# Nanobody contacts on a Neptuniibacter MarR regulator

Target, a MarR family transcriptional regulator from Neptuniibacter: MDQRLFFLLNMARHKVFHSVDAEAESRLGIPVTQVAALLFVAKQSGCLQKELGHALGLNKPAVSGLVGRMEKAGLIRKQQSAADGRGCNLFLDAKGEEVLPKIPTLLDELNSRLSEGFGQSELEVICRFLNTTISRF

Starting nanobody (VHH): QVQLVESGGGLVQVGGSLRLSCVVSGSISSDNLYGWYRQAPGKRREMVADILFDDLRIYAGSVKGRFTISRDNAKKTSYLQMNNVKPEDTGVYYCRLLWTPRYWGQGTQVTVSS

Computed backbone of the complex, before any changes:
Amino acid sequence: MDQRLFFLLNMARHKVFHSVDAEAESRLGIPVTQVAALLFVAKQSGCLQKELGHALGLNKPAVSGLVGRMEKAGLIRKQQSAADGRGCNLFLDAKGEEVLPKIPTLLDELNSRLSEGFGQSELEVICRFLNTTISRF
Amino acid sequence: QVQLVESGGGLVQVGGSLRLSCVVSGSISSDNLYGWYRQAPGKRREMVADILFDDLRIYAGSVKGRFTISRDNAKKTSYLQMNNVKPEDTGVYYCRLLWTPRYWGQGTQVTVSS
Repeated sequence: MDQRLFFLLNMARHKVFHSVDAEAESRLGIPVTQVAALLFVAKQSGCLQKELGHALGLNKPAVSGLVGRMEKAGLIRKQQSAADGRGCNLFLDAKGEEVLPKIPTLLDELNSRLSEGFGQSELEVICRFLNTTISRF
Repeated sequence: QVQLVESGGGLVQVGGSLRLSCVVSGSISSDNLYGWYRQAPGKRREMVADILFDDLRIYAGSVKGRFTISRDNAKKTSYLQMNNVKPEDTGVYYCRLLWTPRYWGQGTQVTVSS
């Protein structure tokens, strides 16, 4: 059993991310980046594309490509800003509204799998370790 | 220790209203994300409503327009207002703190009678 905490954290993050992405593709038909974008647009209806890019940590070409693919898929729509002719506001579209209700439950099921095989006191220790690590660095 | 207790269930006439409550106790965040689920006899547990950050509310299609989810962060409580109830709303209702490692509670029974 590996006990090197830095390597364990990195490998765990990597494996969890790949699993979440695979489940998103399989069950929702979209990659995890599009899931994140849908949640942001749902929360910030009418947001600018650059705001989405900042939220997701994507540069301009990456967020532009993402938005284009999502628009073509019917997940989001652009609307020309009446106040700012330079930018477009992003909104959920019909497919996005269909997919959105499935997202919180999918993520909850995946999070529940992380806890399988551990008792509540063990999970409390694990959560304390992770939160302490986040606050320490 | 964190616990979730659902309450407010009971018998309600078709077309009537009922308000369910979910009280969280123990050491938790003040900014909880809640999900309500229900399970009819012989059926799988299904999502009913979620309330996420900034009061983003998401509903199953079968209850949209009839049910309203809300929360009171100070009381660590979520509410499910059920209006214009139908026979298919009969079942045991559960709440969850979304995206946390948590077990299901006992739930609260809702029975819709004609």

The site is mostly helical, taking in target A42 and K43 and a stretch from L100 to around L123. Initially, the binder's CDR2 lies against target A42, K43, L100, P101 and P104, while CDR3 reaches from target P104 past D108 and N111 to L123. Numbering is sequential along each chain, with no antibody scheme applied.

The structures and binding effects described here are a model's predictions, plausible but unmeasured. Each trial changes the template, meaning the best binder so far.

## CDR3 and the CDR2 edge at target K43

Trial 1 changes L to M at position 52, W to Y at 99, T to F at 100 and P to R at 101. Binder L52 grazes target L39 and P104, W99 contacts target P104, L107, D108 and N111, T100 makes a backbone hydrogen bond to target N111, and P101 rests on target L123. The variant ranks far better and becomes the template.

The pose shifts. Binder F100 keeps the backbone bond and covers target L123, E124 and C127, Y99 moves to target Q120, R101 stays on target L123, and M52 settles against target L39 and P104. Burying the new phenyl ring plausibly contributes, though no change is isolated.

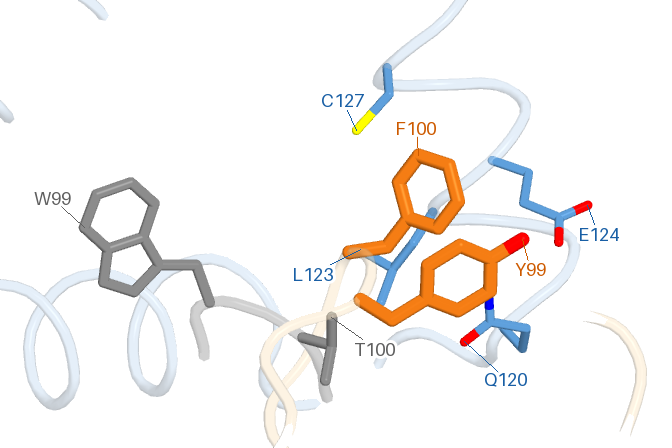
W to Y at 99 and T to F at 100, with the old binder overlaid on the new pose, old side chains gray, new ones orange and target Q120, L123, E124 and C127 blue. Dashes in these pictures mark polar contacts in a single prediction; some don't hold up in repeat predictions, and the text doesn't count them.

Trial 2 changes D to I at position 54, R to S at 96, R to E at 102 and Y to M at 103. Binder D54 contacts target K43, both arginines form salt bridges with target D108, and Y103 hydrogen-bonds to target Q120. This comes out far behind in the prediction, with no reliable placement. Removing two positive charges near an aspartate and adding a negative one is a likely cause.

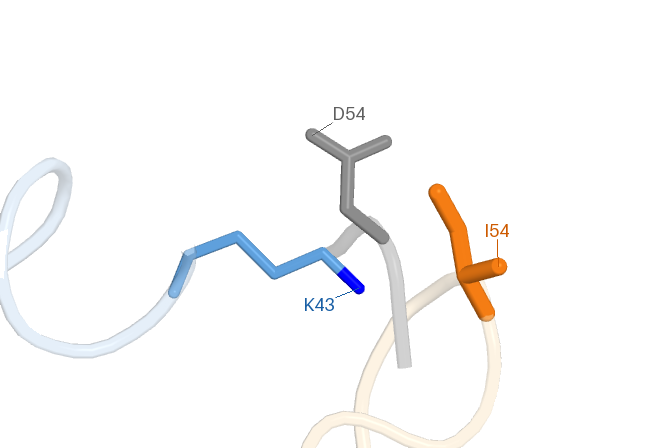
D to I at 54 near target K43, with the variant overlaid on the earlier pose.

Trial 3 changes D to E at position 54 and Y to N at 103, the partners of target K43 and Q120. It ranks far worse, and its pose is uncertain. Since charge is preserved, side-chain size or shape may matter at either position.

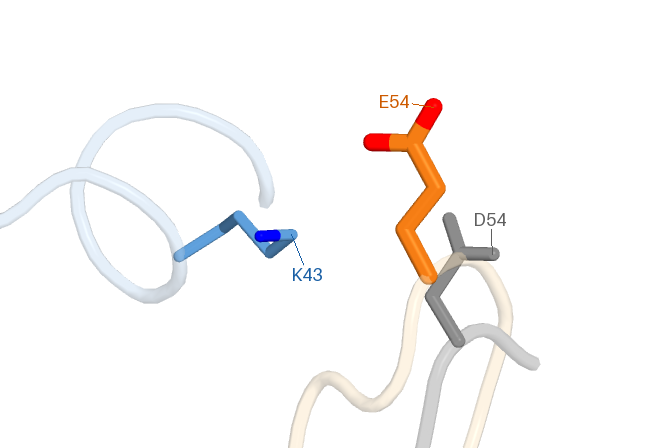
D to E at 54 beside target K43.

Trial 4 changes D to Q at position 54 and L to Y at 56. Both old residues touch target K43, and the leucine also meets target A42. The pair is expected to hurt badly. No dependable pose emerges, but two larger side chains could crowd this edge.

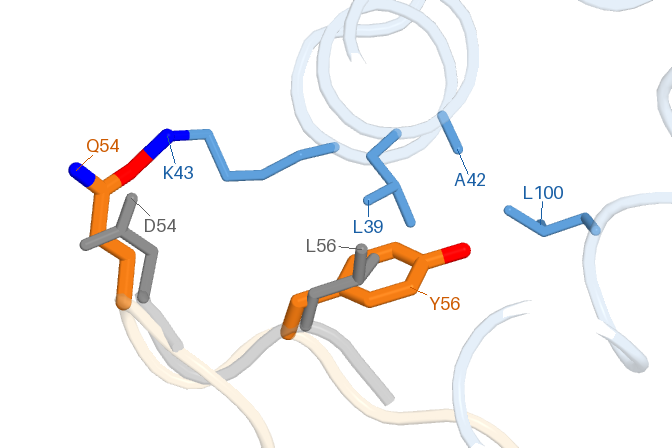
L to Y at 56 and D to Q at 54, near target L39, A42 and K43.

Trial 5 changes R to I at position 102 and Y to D at 103. The arginine bonds to target D108 and S112, the tyrosine to target Q120. The variant falls far behind in the prediction and cannot be placed with confidence. A more negative loop probably suits the acidic surface poorly.

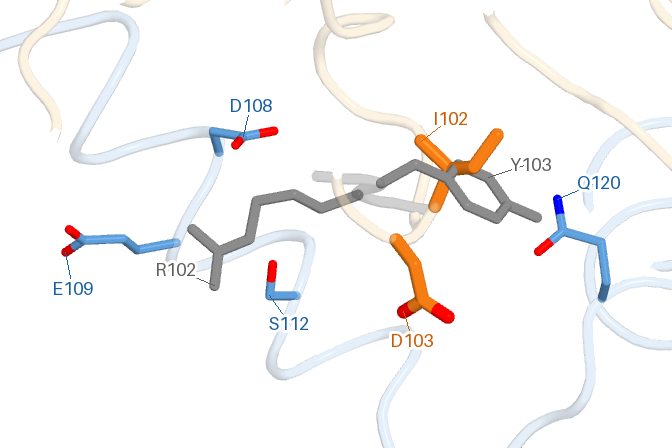
R to I at 102 and Y to D at 103, near target D108, S112 and Q120.

Trial 6 changes Y to R at position 99, F to L at 100, R to W at 101 and R to L at 102. The first three old residues cover target Q120, L123, E124 and C127, and the last pairs with target D108. The result ranks worse. Binder L100 and W101 still find packing partners, but R99 has no stable contact and L102 meets target D108 without a salt bridge. Those losses may explain the decline.

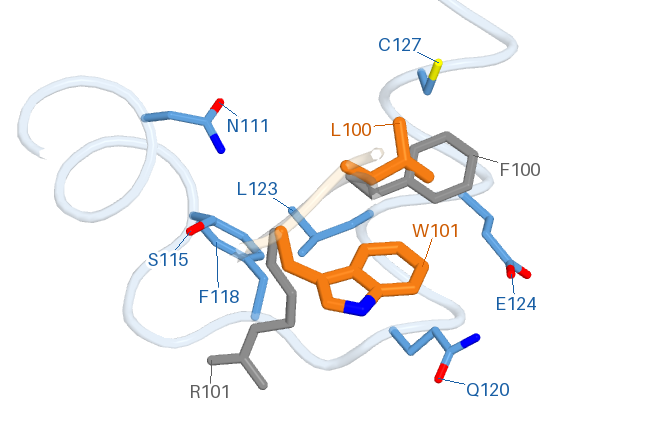
F to L at 100 and R to W at 101, near target Q120, L123, E124 and C127.

Trial 7 changes S to G at position 30, which has no lasting target contact, and D to G at 54, which leans on target K43 and bonds to it through the backbone. Together they are expected to hurt greatly. Binder G54 only brushes that lysine, and M52 and R96 lose packing on target P104 and D108, respectively. The glycines may loosen the loops.

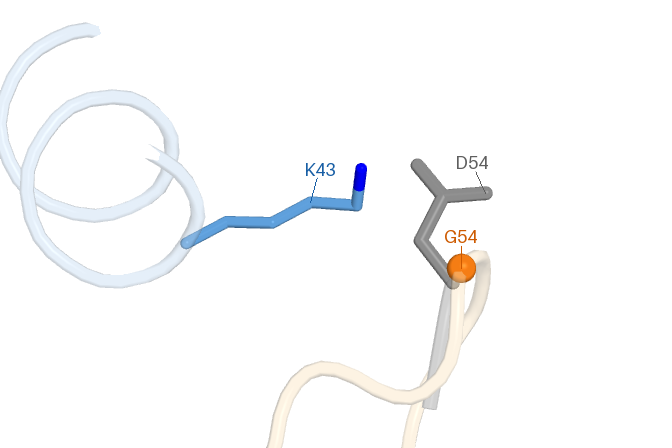
D to G at 54 beside target K43.

## The helix face around target P104 and D108

Trial 8 changes D to F at position 54, next to target K43, and I to F at 58, which nestles against target L100, P101 and P104. It ranks far worse. With no trustworthy pose, crowding by the rings is only a guess.

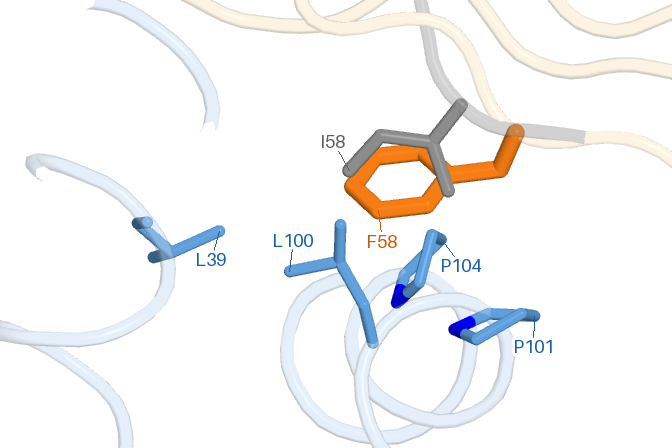
I to F at 58 near target L100, P101 and P104.

Trial 9 changes L to N at position 33 and R to Y at 102. The leucine has no regular target partner, while the arginine bonds to target D108 and S112. The variant comes out ahead in the prediction, and both changes enter the template. Binder Y102 hydrogen-bonds to target D108 and N111 and lies against both and S112. This broader contact may outweigh the lost salt bridge, although binder N33 could help indirectly.

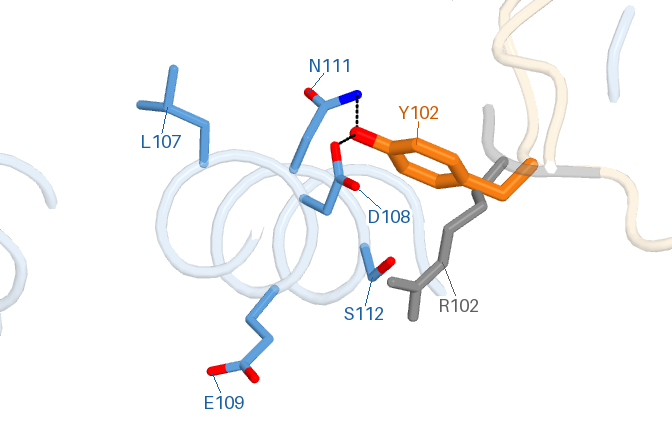
R to Y at 102 near target D108, N111 and S112.

Trial 10 changes I to Y at position 58 and Y to G at 59. The isoleucine sits on target L100, P101 and P104, and the old tyrosine skims target P101. The design ranks far worse, without a credible pose. A bulky ring may fit this nonpolar patch poorly, or glycine may weaken the support for CDR2.

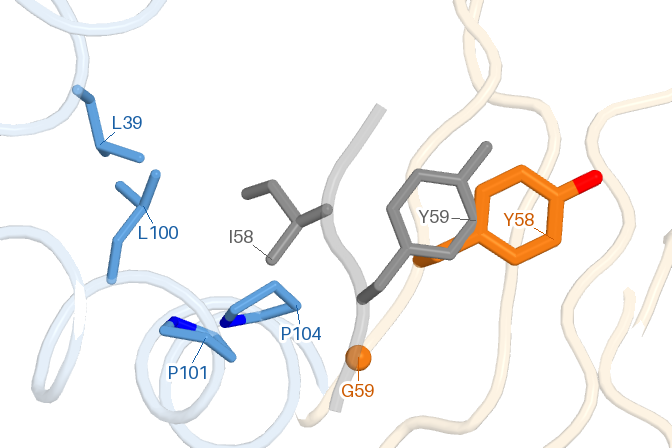
I to Y at 58 and Y to G at 59, near target L100, P101 and P104.

Trial 11 changes Y to F at position 99 and Y to H at 103, where both tyrosines contact target Q120. This is expected to hurt. Binder F99 lies instead on target L107, D108 and N111, H103 has no steady partner, and R101 loses its packing on target G119 and Q120. Reduced coverage around that glutamine may be the cost.

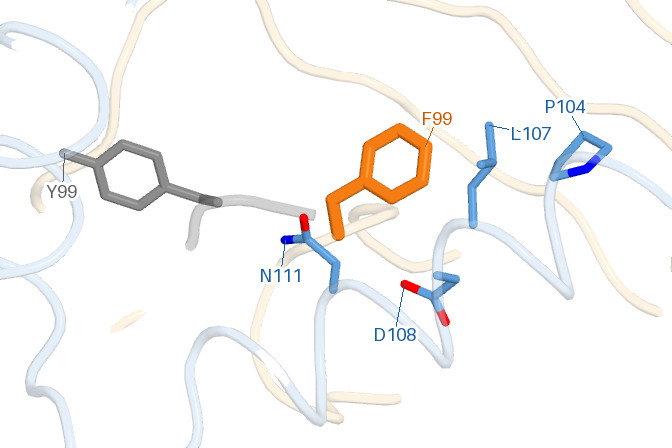
Y to F at 99 near target L107, D108 and N111, with the old binder overlaid on the new pose.

Trial 12 changes L to R at position 98 and Y back to R at 102. The leucine hardly reaches target N111, while the tyrosine contacts target D108, N111 and S112. The pair ranks better and is carried into the template.

Binder R98 forms a salt bridge with target D108 and a hydrogen bond to the target backbone at P104, whereas R102 simply rests against the aspartate. Binder S27 also gains a backbone bond to target Q120. Arginine's reach and charge at 98 offer a likely explanation, though the two changes are not separated.

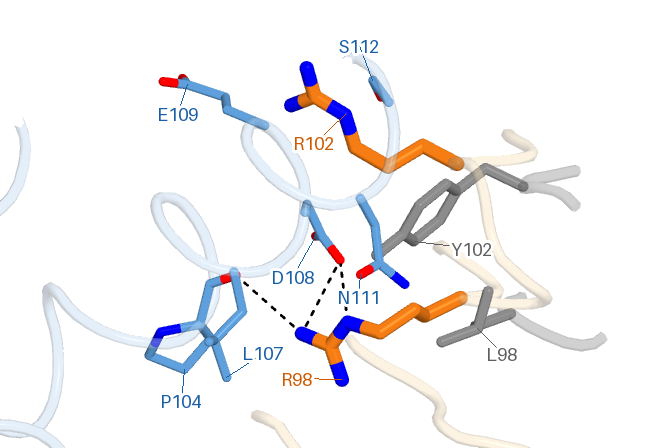
L to R at 98 and Y to R at 102, near target P104, D108 and N111.

## The loops spanning target L39, D108 and Q120

Trial 13 changes R to E at position 96 and Y to G at 99. The arginine pairs with target D108, and the tyrosine now lies against target Q120 and E124, hydrogen-bonding to the latter. The prediction puts this far behind. Binder E96 brings a like charge near target D108, and G99 offers only a backbone bond to target N111. Repulsion and lost packing probably both count.

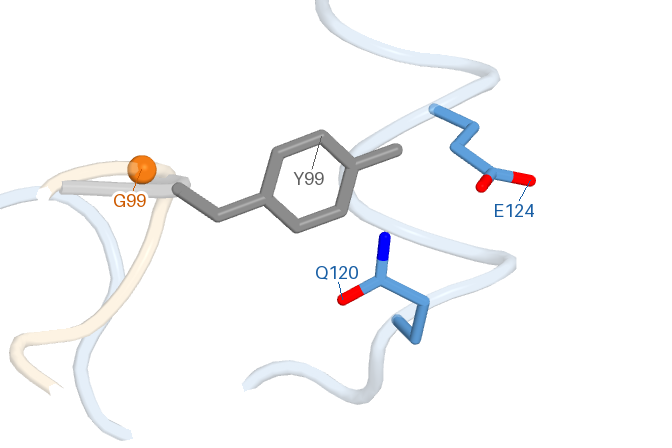
Y to G at 99 near target Q120 and E124.

Trial 14 changes R to L at position 101 and Y to Q at 103. The arginine hydrogen-bonds to the target backbone at S115 and F118, and the tyrosine now only grazes target Q120. It ranks worse. Binder L101 packs against target Q120, Q103 lacks a stable contact, and R98 loses both its bonds. Leucine's side chain cannot donate hydrogen bonds, which may let CDR3 slip.

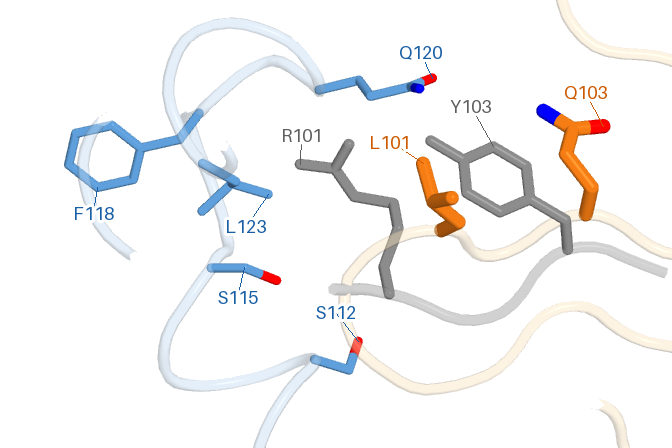
R to L at 101 and Y to Q at 103, near target S115, F118 and Q120.

Trial 15 changes Y to D at position 59, in light contact with target P101, and R to S at 98, the partner of target P104 and D108. These changes are expected to hurt considerably. Binder S98 hydrogen-bonds to the aspartate but cannot offset its charge. That may explain part of the drop, with the missing ring at 59 another candidate.

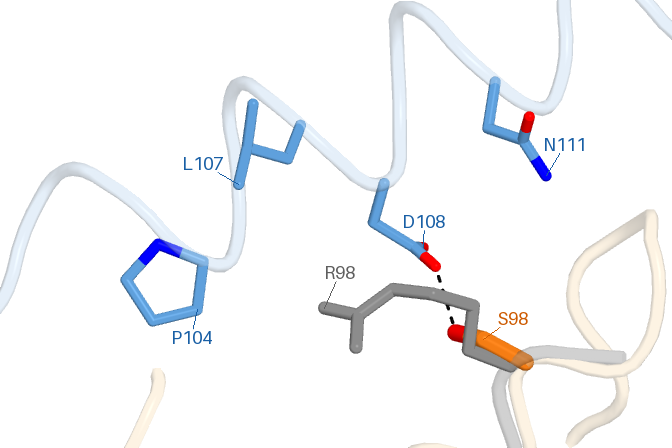
R to S at 98 near target P104 and D108.

Trial 16 changes S to V at position 27, I to S at 28, F to M at 100 and Y to H at 103. Binder S27 bonds to target Q120, which I28 and Y103 brush, and F100 covers target L123, E124 and C127. The variant comes out behind in the prediction. Binder M100 keeps target L123 and C127 and makes a backbone bond to target Q120, but the other three have no lasting contact. A flexible chain may cover this patch less well than a ring.

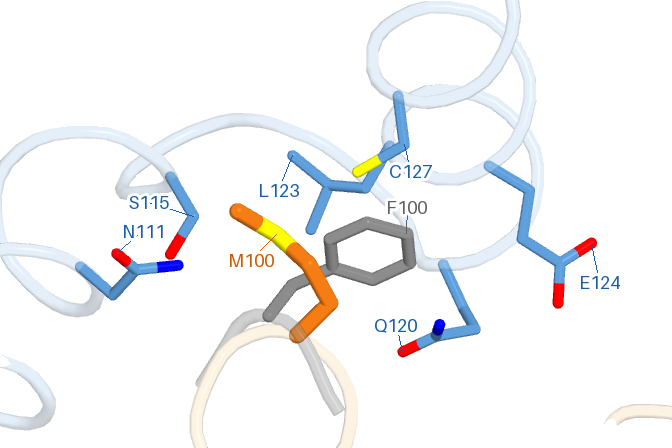
F to M at 100 near target Q120, L123 and C127.

Trial 17 changes M to L at position 52, L to M at 56, Y to N at 59 and Y to R at 99. Binder M52 and L56 together cover target L39, A42 and K43, Y59 skims target P101, and Y99 engages target Q120 and E124. It ranks far worse. Among the new residues, only M56 packs steadily, on target L39, so thinner contact at both ends of the site is a plausible cause.

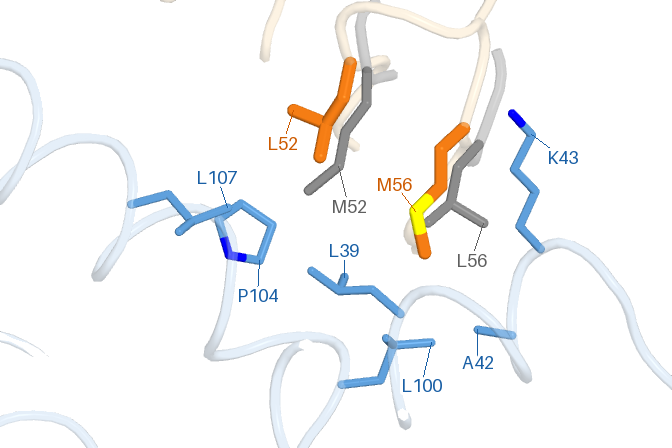
L to M at 56 and M to L at 52, near target L39, A42 and K43.

Trial 18 changes D to N at position 54, whose backbone bonds to target K43, and R to Y at 98, which bonds to target P104 and D108. It ranks about the same, and the template stays. Binder N54 keeps the backbone bond, while Y98 lies on target D108 and N111 and hydrogen-bonds to target S112. These contacts may compensate for the salt bridge, and asparagine closely matches aspartate in shape.

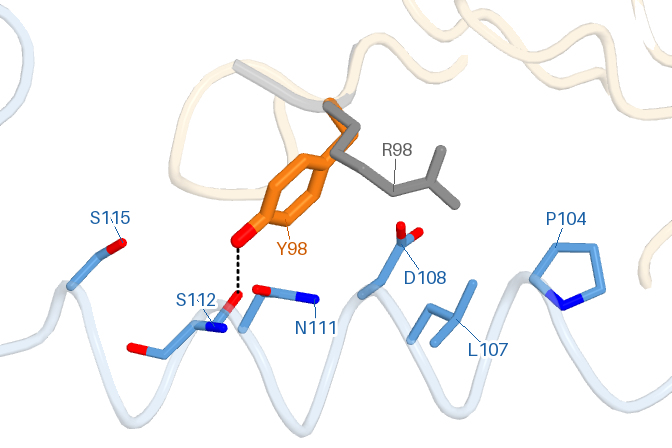
R to Y at 98 near target D108, N111 and S112.

## The whole interface

The best design comes from trial 12 and ranks far better than the start, with a confidently predicted interface. It carries N33, M52, R98, Y99, F100 and R101, while position 102 is again arginine.

Final sequence: QVQLVESGGGLVQVGGSLRLSCVVSGSISSDNNYGWYRQAPGKRREMVADIMFDDLRIYAGSVKGRFTISRDNAKKTSYLQMNNVKPEDTGVYYCRLRYFRRYWGQGTQVTVSS

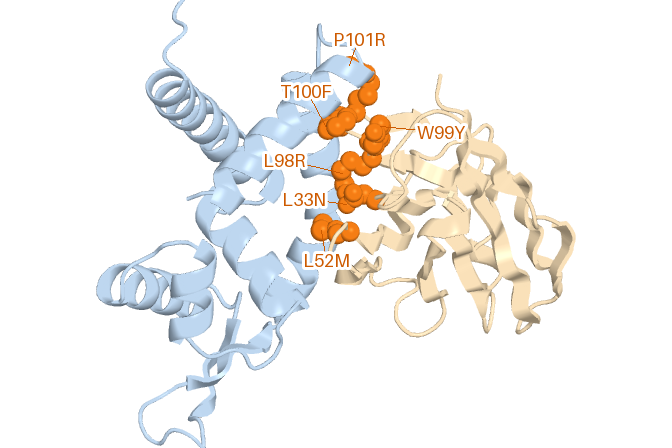
The final complex, with the target pale blue, the binder pale orange and side chains that differ from the start as orange spheres.

Because every trial combines changes, preferences at single positions remain inferences. The predictions favor positive charge and hydrogen-bond donors around target D108: arginine at binder position 96, and arginine or tyrosine at 98 and 102. Toward target Q120, L123, E124 and C127, they favor the binder's aromatic Y99 and F100, with R101 bonding to the nearby target backbone. In CDR2, they favor nonpolar M52, L56 and I58 without added rings, and a short aspartate or asparagine at 54.

The predictions argue against acidic binder residues near target D108, glycine substitutions in the loops, and removing the rings at binder positions 99 and 100. Binder Y59 and Y103 also seem worth keeping: their faint final contacts do not explain it, but every variant that replaces either ranks worse.